# Fitting a minibinder to a Nonomuraea nucleoside-triphosphatase

The target is a nucleoside-triphosphatase from Nonomuraea, or possibly one domain of it.

Target sequence: MLTAPPRTGKTTVVRRLAELLRAADVPVRGFLSDEVREHGRRAGFTVEEFGGRKAVMAHVSWVTGPRIGRYGVNVPAFERVALPAIDRALTTKGAVALIDEIGPMELLSPAFLPRCLTLFEAGVPVVATIHQRSHPAVRSRIEAELITVTPRNRDDLPETLRRLLTA

The site combines loops and short helices, with nonpolar residues such as Pro66, Pro104 and Leu108 bordered by arginines. A 75-residue minibinder meets it with a four-stranded sheet and its C-terminal tail.

Starting binder: MITKEDALKISKELVLKKLKIKESQIPNMFAVVHKLPDGSFLVTIAISLNKDEHYAFMILLDKNGKPLYFEEWDE

This is the structural model for those sequences.
């Protein structure tokens, strides 16, 4: 698992890793999060399956349903993208699963964490990012190695991880 | 050992105590309980008191309901 302070480059490491794996003809499955920006300000977040669907999963303007910080969270929209992405990782021979992110918003889904645990137990190679605030609560419970992303290692991590995942 | 229902009850009590309010004062609550492989419980609780007041908490309880972790998430 990868953790870092906000804006240290966890998603960038995951994107670079995906590029390296695809260049090596390794199937990549899973999903990424990204920002929604409106008028130069962060207004929400998206979830996007590799080679698949994208949805807005959180937005400041959403006033119904659960909220994390200033963002309303559309749990069904997240699940419609993330759960099939995990399922495709389980059924694709030789796939590596990249999961960005296991965090407070994603954990509002009652199905997400059980599906991730199934993926981990199935022996699929997985790299997941975890929100820095939630990592003490979940790391030892998920039984995964923790790697802290720093400015010192972030440029080398994608190739390091590619080598580990394809050895 | 406790159940998911017990875990939710314990977690709600922690949140109500932290906020110094009664459950009847909460018009909107969203909660998810995950039982983890080691028997512990991860509980997420999101509360909206009105259009302007929102709180979210992440709680980890051991298999017997002892709080191991309690964090208010604010961004």
């Amino acid at each position: 698992m990868l953790t870092a302070p906000p804006r240290t480059g966890k998603t960038t490491v995951v994107r670079r890793l995906a590029e390296l794996l695809r260049a090596a003809d390794v199937p990549v499955r899973g999903f990424l999060s990204d920002e929604v920006r409106e008028h130069g300000r962060r207004a929400g977040f998206t979830v996007e399956e590799f080679g698949g669907r994208k949805a807005v999963m959180a937005h400041v303007s959403w006033v119904t349903g659960p909220r994390i910080g200033r963002y309303g969270v559309n749990v069904p929209a997240f699940e419609r993208v993330a759960l099939p992405a995990i399922d495709r990782a389980l059924t694709t021979k030789g796939a590596v699963a990249l999961i960005d992110e296991i965090g407070p918003m994603e954990l509002l889904s009652p199905a997400f964490l059980p599906r991730c645990l199934t993926l981990f137990e199935a022996g699929v190679p997985v790299v997941a990012t975890i929100h820095q605030r939630s990592h003490p609560a979940v790391r030892s419970r998920i039984e995964a190695e923790l790697i802290t992303v720093t400015p010192r290692n972030r440029d080398d991590l994608p190739e390091t991880l590619r080598r580990l995942l394809t050895a | 050992m406790i159940t998911k229902e017990d875990a939710l009850k314990i977690s709600k009590e922690l949140v109500l105590k932290k906020l110094k309010i009664k459950e009847s004062q909460i018009p909107n609550m969203f909660a998810v309980v995950h039982k983890l492989p080691d028997g512990s419980f991860l509980v997420t609780i999101a509360i909206s008191l009105n259009k302007d007041e929102h709180y979210a908490f992440m709680i980890l309880l051991d298999k017997n309901g002892k709080p191991l972790y309690f964090e208010e998430w604010d961004e």

All structures and outcomes here are computational: a prediction, not an assay, decides each verdict. Every trial makes replacements in the current lead, initially the starting binder, and is compared with that lead.

## The Arg141 edge and the binder's middle strands

Q: In trial 1, is predicted binding to the target diminished in the D38N variant?

A: Yes, diminished. The binder's Asp38, in a loop, forms a salt bridge with target Arg141. Asparagine is similar in size and still touches the arginine, but it is neutral, so the lost charge pairing is the likely cost. Asp38 stays.

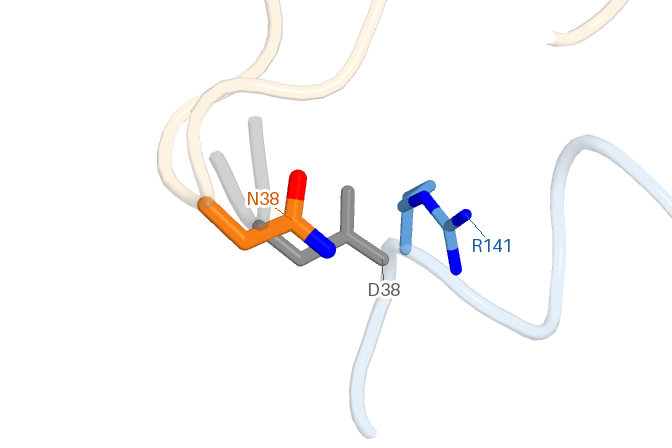
D38N beside target Arg141, with the old side chain gray, the new one orange and target residues blue. Each close-up shows one of several predicted models, with close polar atoms joined by dashes; only those that persist from model to model count as bonds in the text.

Q: Judge trial 2, the T44V/A46M variant: does modelled binding drop?

A: Yes, it drops steeply. On the binder's second strand, Thr44 only grazes target Leu107 and Leu108, while Ala46 rests against target Pro66. The variant cannot be placed reliably on the target. Methionine may be too long for the alanine's space, but the two replacements cannot be separated here. Neither is kept.

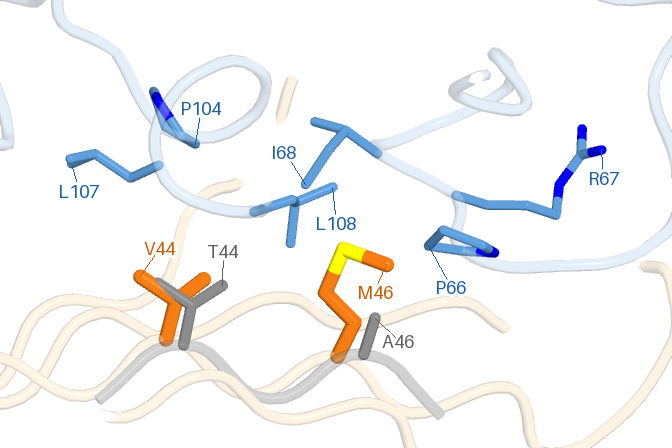
T44V/A46M with target Pro66, Arg67, Ile68, Pro104, Leu107 and Leu108.

Q: Does D38E, in trial 3, tend to improve or spoil predicted binding?

A: It seems to do neither. The binder's Glu38 keeps the salt bridge to target Arg141 and also lies against it. Together with D38N, this suggests that charge matters more here than length. The current lead is unchanged.

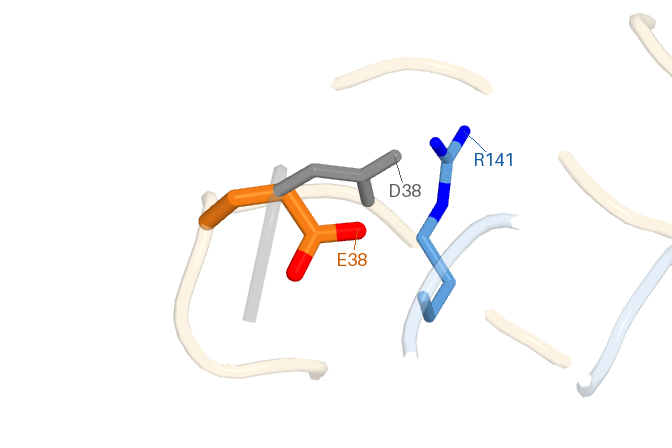
D38E beside target Arg141.

Q: Is trial 4, A56L, bad news for the binder's computed binding?

A: Yes, it's bad news. On the binder's third strand, Ala56 hardly reaches target Arg67 and Ile68, whereas leucine presses against target Ile68 and Pro104. Binder His54 also gains target Gly69. However, binder Met58 leaves target Ser134, and binder Asp74 loses its salt bridge to target Arg133. The extra bulk may shift its neighbours out of place. Ala56 stays.

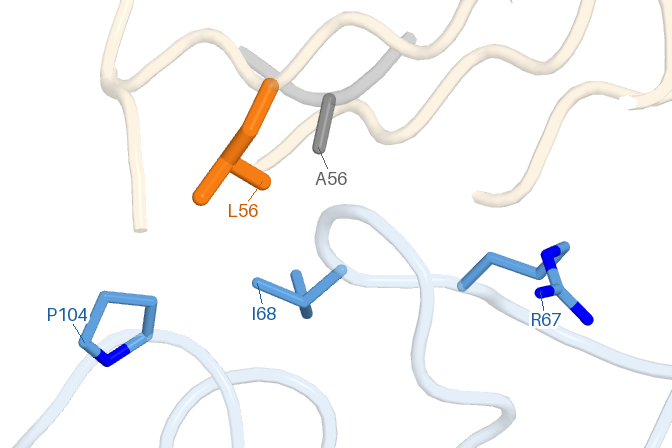
A56L with target Arg67, Ile68 and Pro104.

Q: What's the verdict on trial 5, L36D/A46M/L60W?

A: Unfavourable, with weaker predicted binding. In the current lead, Leu36 leans on target Arg141, Ala46 on target Pro66, and Leu60 on target Ala137 and Arg141. The variant has no dependable modelled position, so its contacts explain nothing. A46M is under suspicion again, though the new charge or the bulky tryptophan could also be responsible. All are discarded.

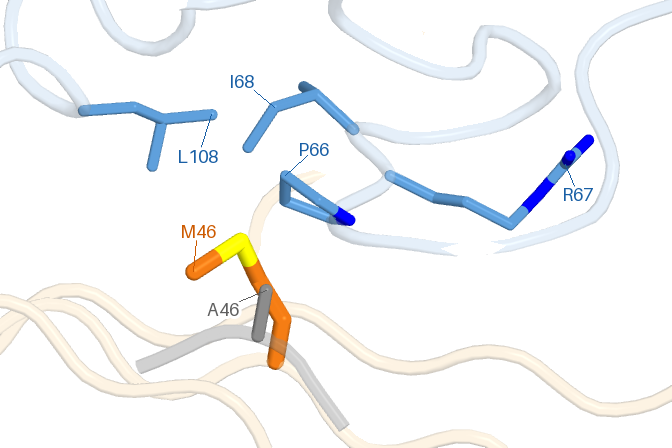
A46M with target Pro66, Arg67, Ile68 and Leu108.

## The first strand and target Leu108

Q: Pick the word for the predicted binding of trial 6, F30M/H34Y: stronger or weaker?

A: Weaker. The binder's Phe30 spans target Pro66 and Leu108, but methionine holds only Pro66. Binder His34 hydrogen-bonds to the backbone of target Leu107 and lies against target Pro110 and Leu113. Tyrosine keeps all that, adds a backbone bond to target Ser109 and reaches target Pro114. Losing the ring at 30 may outweigh these gains, though neither replacement is tested alone. The current lead stands.

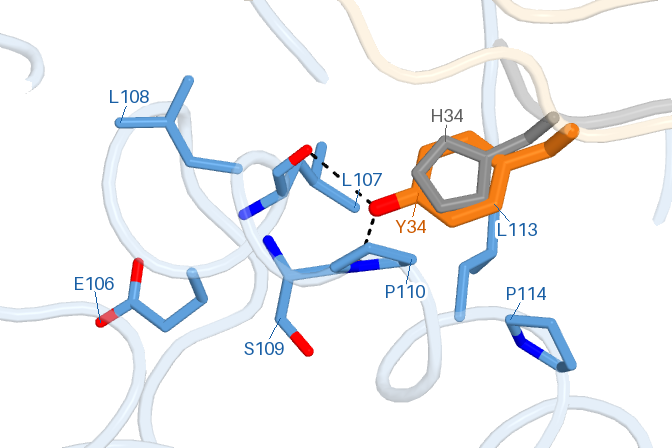
H34Y with target Leu107, Ser109, Pro110, Leu113 and Pro114.

Q: In trial 7, is computed binding diminished by F30M/E71R/E75L?

A: Yes, diminished. The binder gives up the Phe30 ring and the Glu71 salt bridge to target Arg133, while Glu75 had only brushed target Gly69 and His131. An arginine at 71 could repel the target's arginine, but the model finds no convincing arrangement in which to check this. Nothing carries forward.

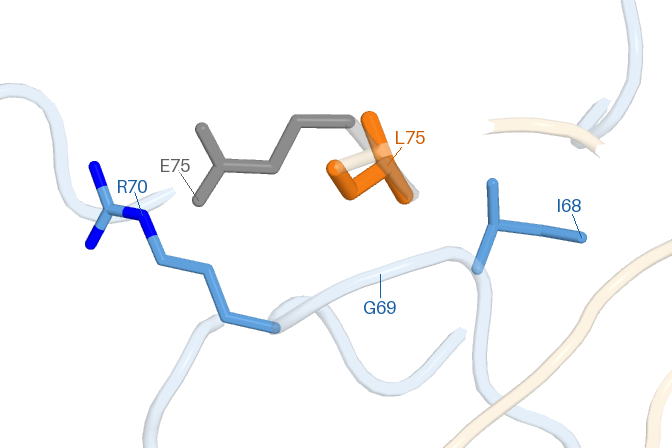
E75L with target Ile68, Gly69 and Arg70.

Q: Judge trial 8, V15I/F30Y/T44V: does predicted binding drop?

A: No, it climbs. The binder's Tyr30 still covers target Pro66 and Leu108 and adds a hydrogen bond to the Leu108 backbone. Binder Val44, with a methyl in place of threonine's hydroxyl, now nestles against that same leucine. Binder position 15, in the helix, has no lasting target contact before or after.

The credit cannot be divided, but valine's presence here points to A46M as the likelier problem in trial 2. This variant becomes the current lead.

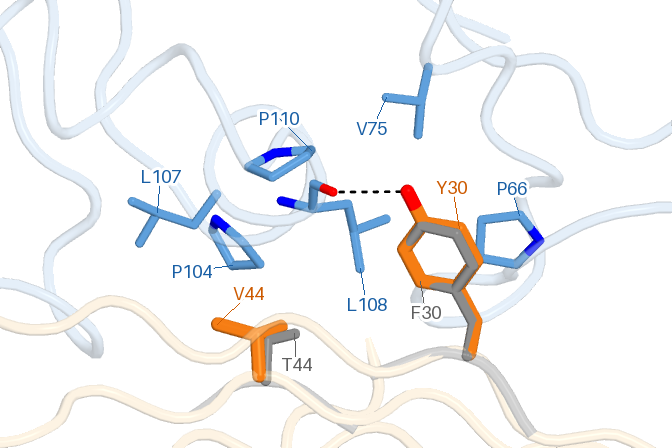
F30Y and T44V with target Pro66, Pro104, Leu107 and Leu108.

Q: Does Y30V/E71D, in trial 9, tend to improve or spoil modelled binding?

A: It tends to spoil it. The binder's short Val30 touches target Pro66 but loses both the packing and the hydrogen bond at target Leu108. Binder Asp71 preserves the salt bridge to target Arg133, making position 30 the more plausible cause. Both are dropped.

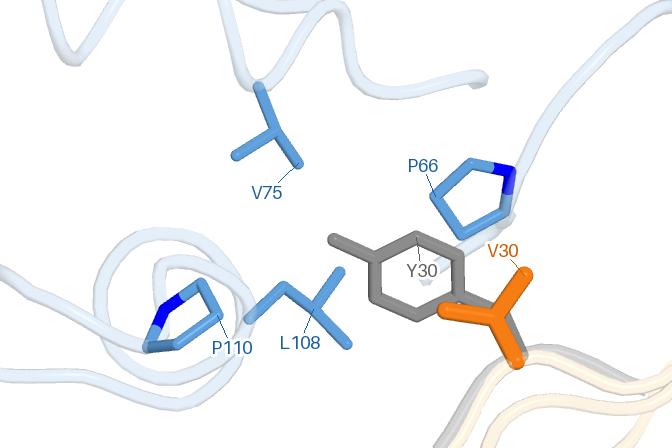
Y30V with target Pro66, Val75, Leu108 and Pro110.

Q: Is trial 10, Y30L, bad news for predicted binding?

A: Yes, it's bad news. The binder's Leu30 contacts both target Pro66 and Leu108, yet has no hydroxyl to offer the backbone. This single replacement suggests that nonpolar contact alone cannot match tyrosine's flat ring and hydrogen bond. Tyr30 stays.

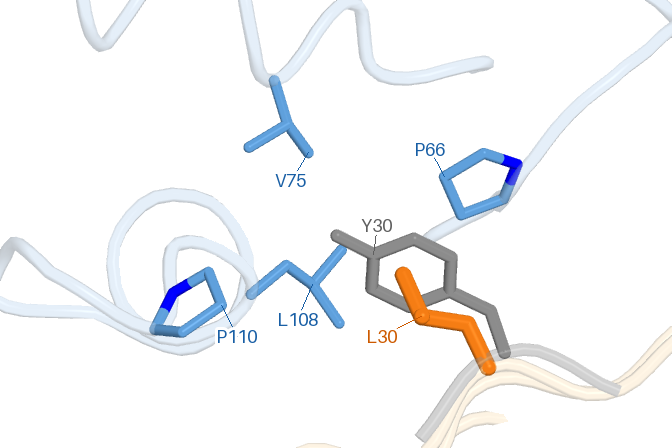
Y30L with target Pro66, Val75, Leu108 and Pro110.

## The binder's tail and outer strands

Q: What's the verdict on trial 11, L42Q/E75R?

A: Unfavourable: computed binding weakens. On the binder's second strand, Leu42 sits loosely among nonpolar target residues, including Leu107 and Val138, and the polar glutamine settles against target Ala137. At the tail, binder Glu75 pairs with target Arg42 in the current lead, a salt bridge that arginine forfeits. Binder His34 also loses its bond to the target Leu107 backbone. Either replacement could be at fault, and neither is kept.

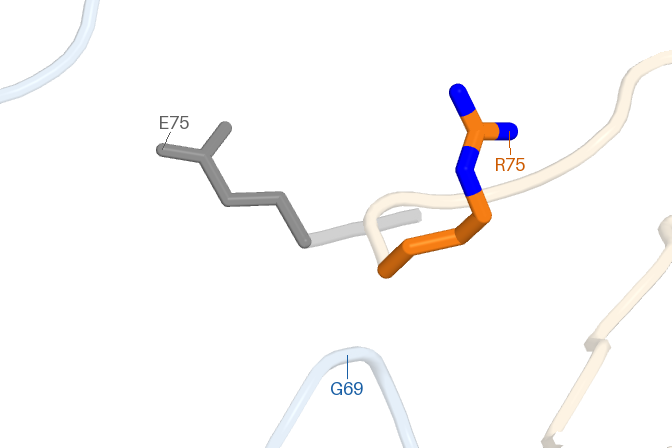
E75R near target Gly69, with the old binder laid onto the new pose.

Q: For trial 12, W73I, is predicted binding stronger or weaker?

A: Stronger. In the binder's tail, Trp73 lies against target Pro104 and Arg133. Isoleucine keeps Pro104 and exchanges the arginine for target Ile68. Binder Met58 also reaches target Pro104, and binder Glu75 hydrogen-bonds to target His131, although binder Glu71 loses its salt bridge to target Arg133. A compact, branched side chain probably fits this nonpolar patch better. The variant becomes the current lead.

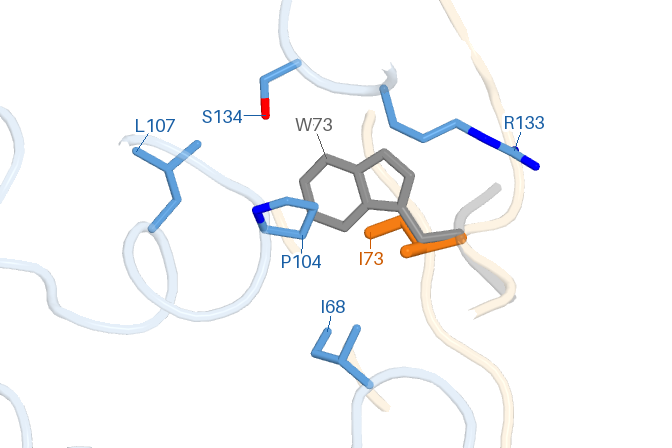
W73I with target Ile68, Pro104, Leu107, Arg133 and Ser134.

Q: In trial 13, is modelled binding diminished in the L36W/Y69W variant?

A: No, it is about the same. Where binder Leu36 touches target Arg141, tryptophan also covers target Leu113, Leu117, Val138 and Ile142. On the fourth strand, binder Trp69 spreads over target Ser134, Pro136 and Ala137 but loses tyrosine's hydrogen bond to the target Arg133 backbone. Gains and losses may cancel, or the extra contact may be worth little. The current lead stays.

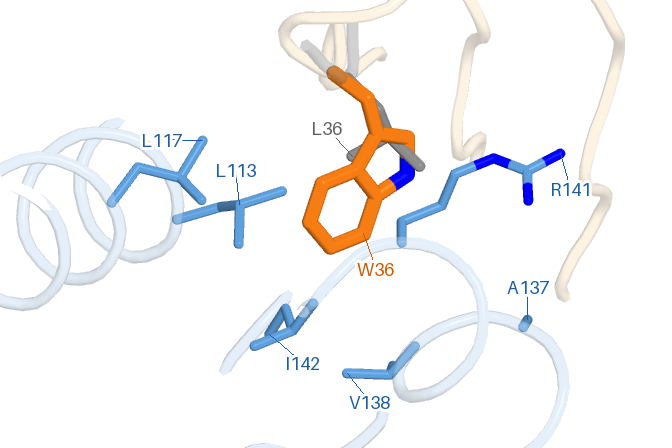
L36W with target Leu113, Leu117, Val138, Arg141 and Ile142.

Q: Judge trial 14, H34M/E72Q: does computed binding drop?

A: Yes, it drops sharply. Methionine cannot reproduce binder His34's hydrogen bond to the target Leu107 backbone, and it keeps only the contact with target Leu113. Binder position 72 loses a hydrogen bond from its own backbone to target Arg133, and binder Val44 leaves target Leu108. Both edges of the sheet appear to loosen, and the pair is discarded.

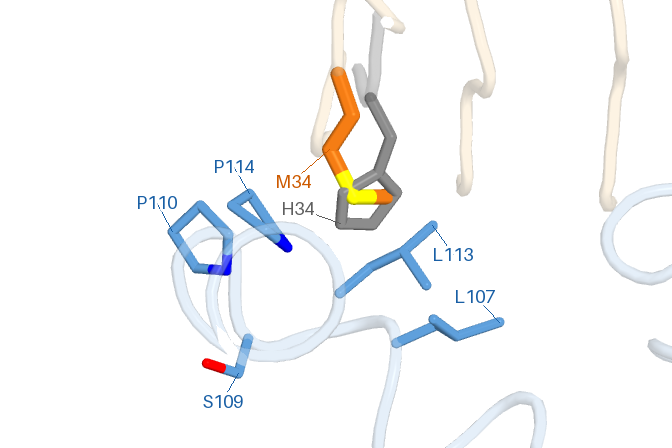
H34M with target Leu107, Ser109, Pro110, Leu113 and Pro114.

Q: Does H34M/Y69R, in trial 15, tend to improve or spoil predicted binding?

A: It spoils it badly. The binder's Met34 only skims the target surface that histidine held. Binder Arg69 still touches target Pro136 but loses the backbone bond to target Arg133. Two large declines sharing H34M implicate the loss of histidine, without isolating it. The current lead is retained.

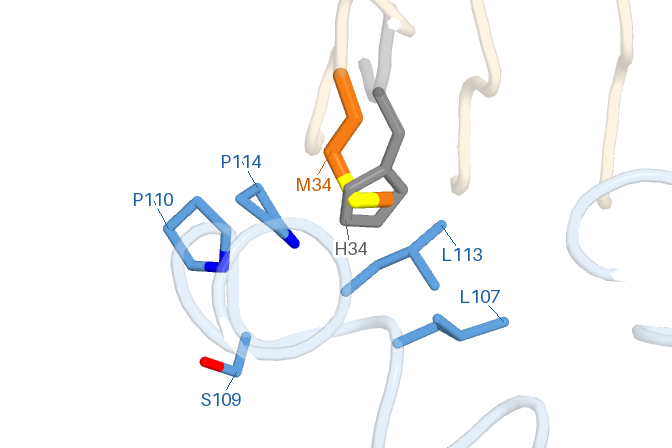
H34M in this variant, with target Leu107, Ser109, Pro110, Leu113 and Pro114.

Q: Is trial 16, Y69M/E75M, bad news for modelled binding?

A: No, it's good news. Binder Met69 trades tyrosine's bond to target Arg133 and contact with target Pro136 for packing against target His135 and Val138. Binder Met75 gives up glutamate's bond to target His131 and settles on target Ile68 and Met105. Flexible nonpolar side chains seem to repay the lost hydrogen bonds, though their shares are unknown. Both replacements are kept.

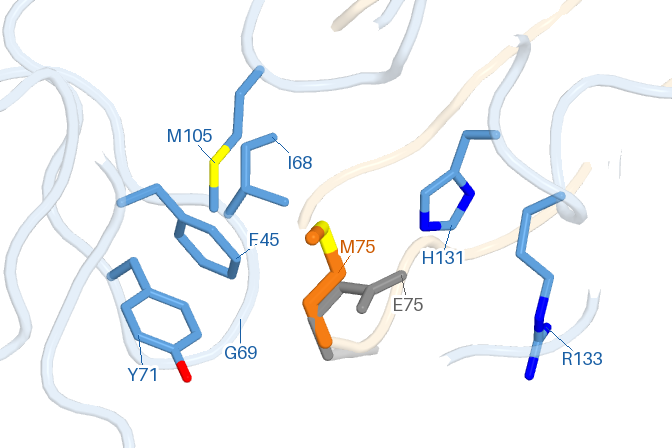
E75M with target Ile68, Tyr71, Met105, His131 and Arg133.

## The whole interface

The best design overall carries V15I/F30Y/T44V/Y69M/W73I/E75M. It has a confidently modelled interface and is predicted to bind far better than the starting binder.

Final binder: MITKEDALKISKELILKKLKIKESQIPNMYAVVHKLPDGSFLVVIAISLNKDEHYAFMILLDKNGKPLMFEEIDM

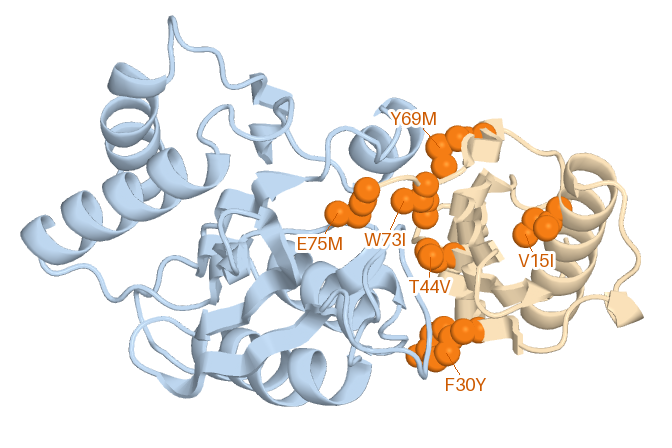
The final complex, with the target pale blue, the binder pale orange and side chains that differ from the start as orange spheres.

The predictions favor a first strand that combines packing with hydrogen bonds to the target backbone: binder Tyr30 at target Leu108 and binder His34 at target Leu107, with binder Val44 alongside. They favor an acid at binder position 38 facing target Arg141, and the best design also retains binder Asp74's salt bridge to target Arg133. Near the tail they favor moderately sized nonpolar side chains, with binder Ile73 and Met75 on the patch around target Ile68, and binder Met69 against target His135 and Val138.

They argue against removing the charge at binder position 38, putting an aliphatic residue at 30 or enlarging Ala56 to leucine. Methionine at binder positions 34 or 46 also looks worth avoiding, although that evidence comes only from combined replacements.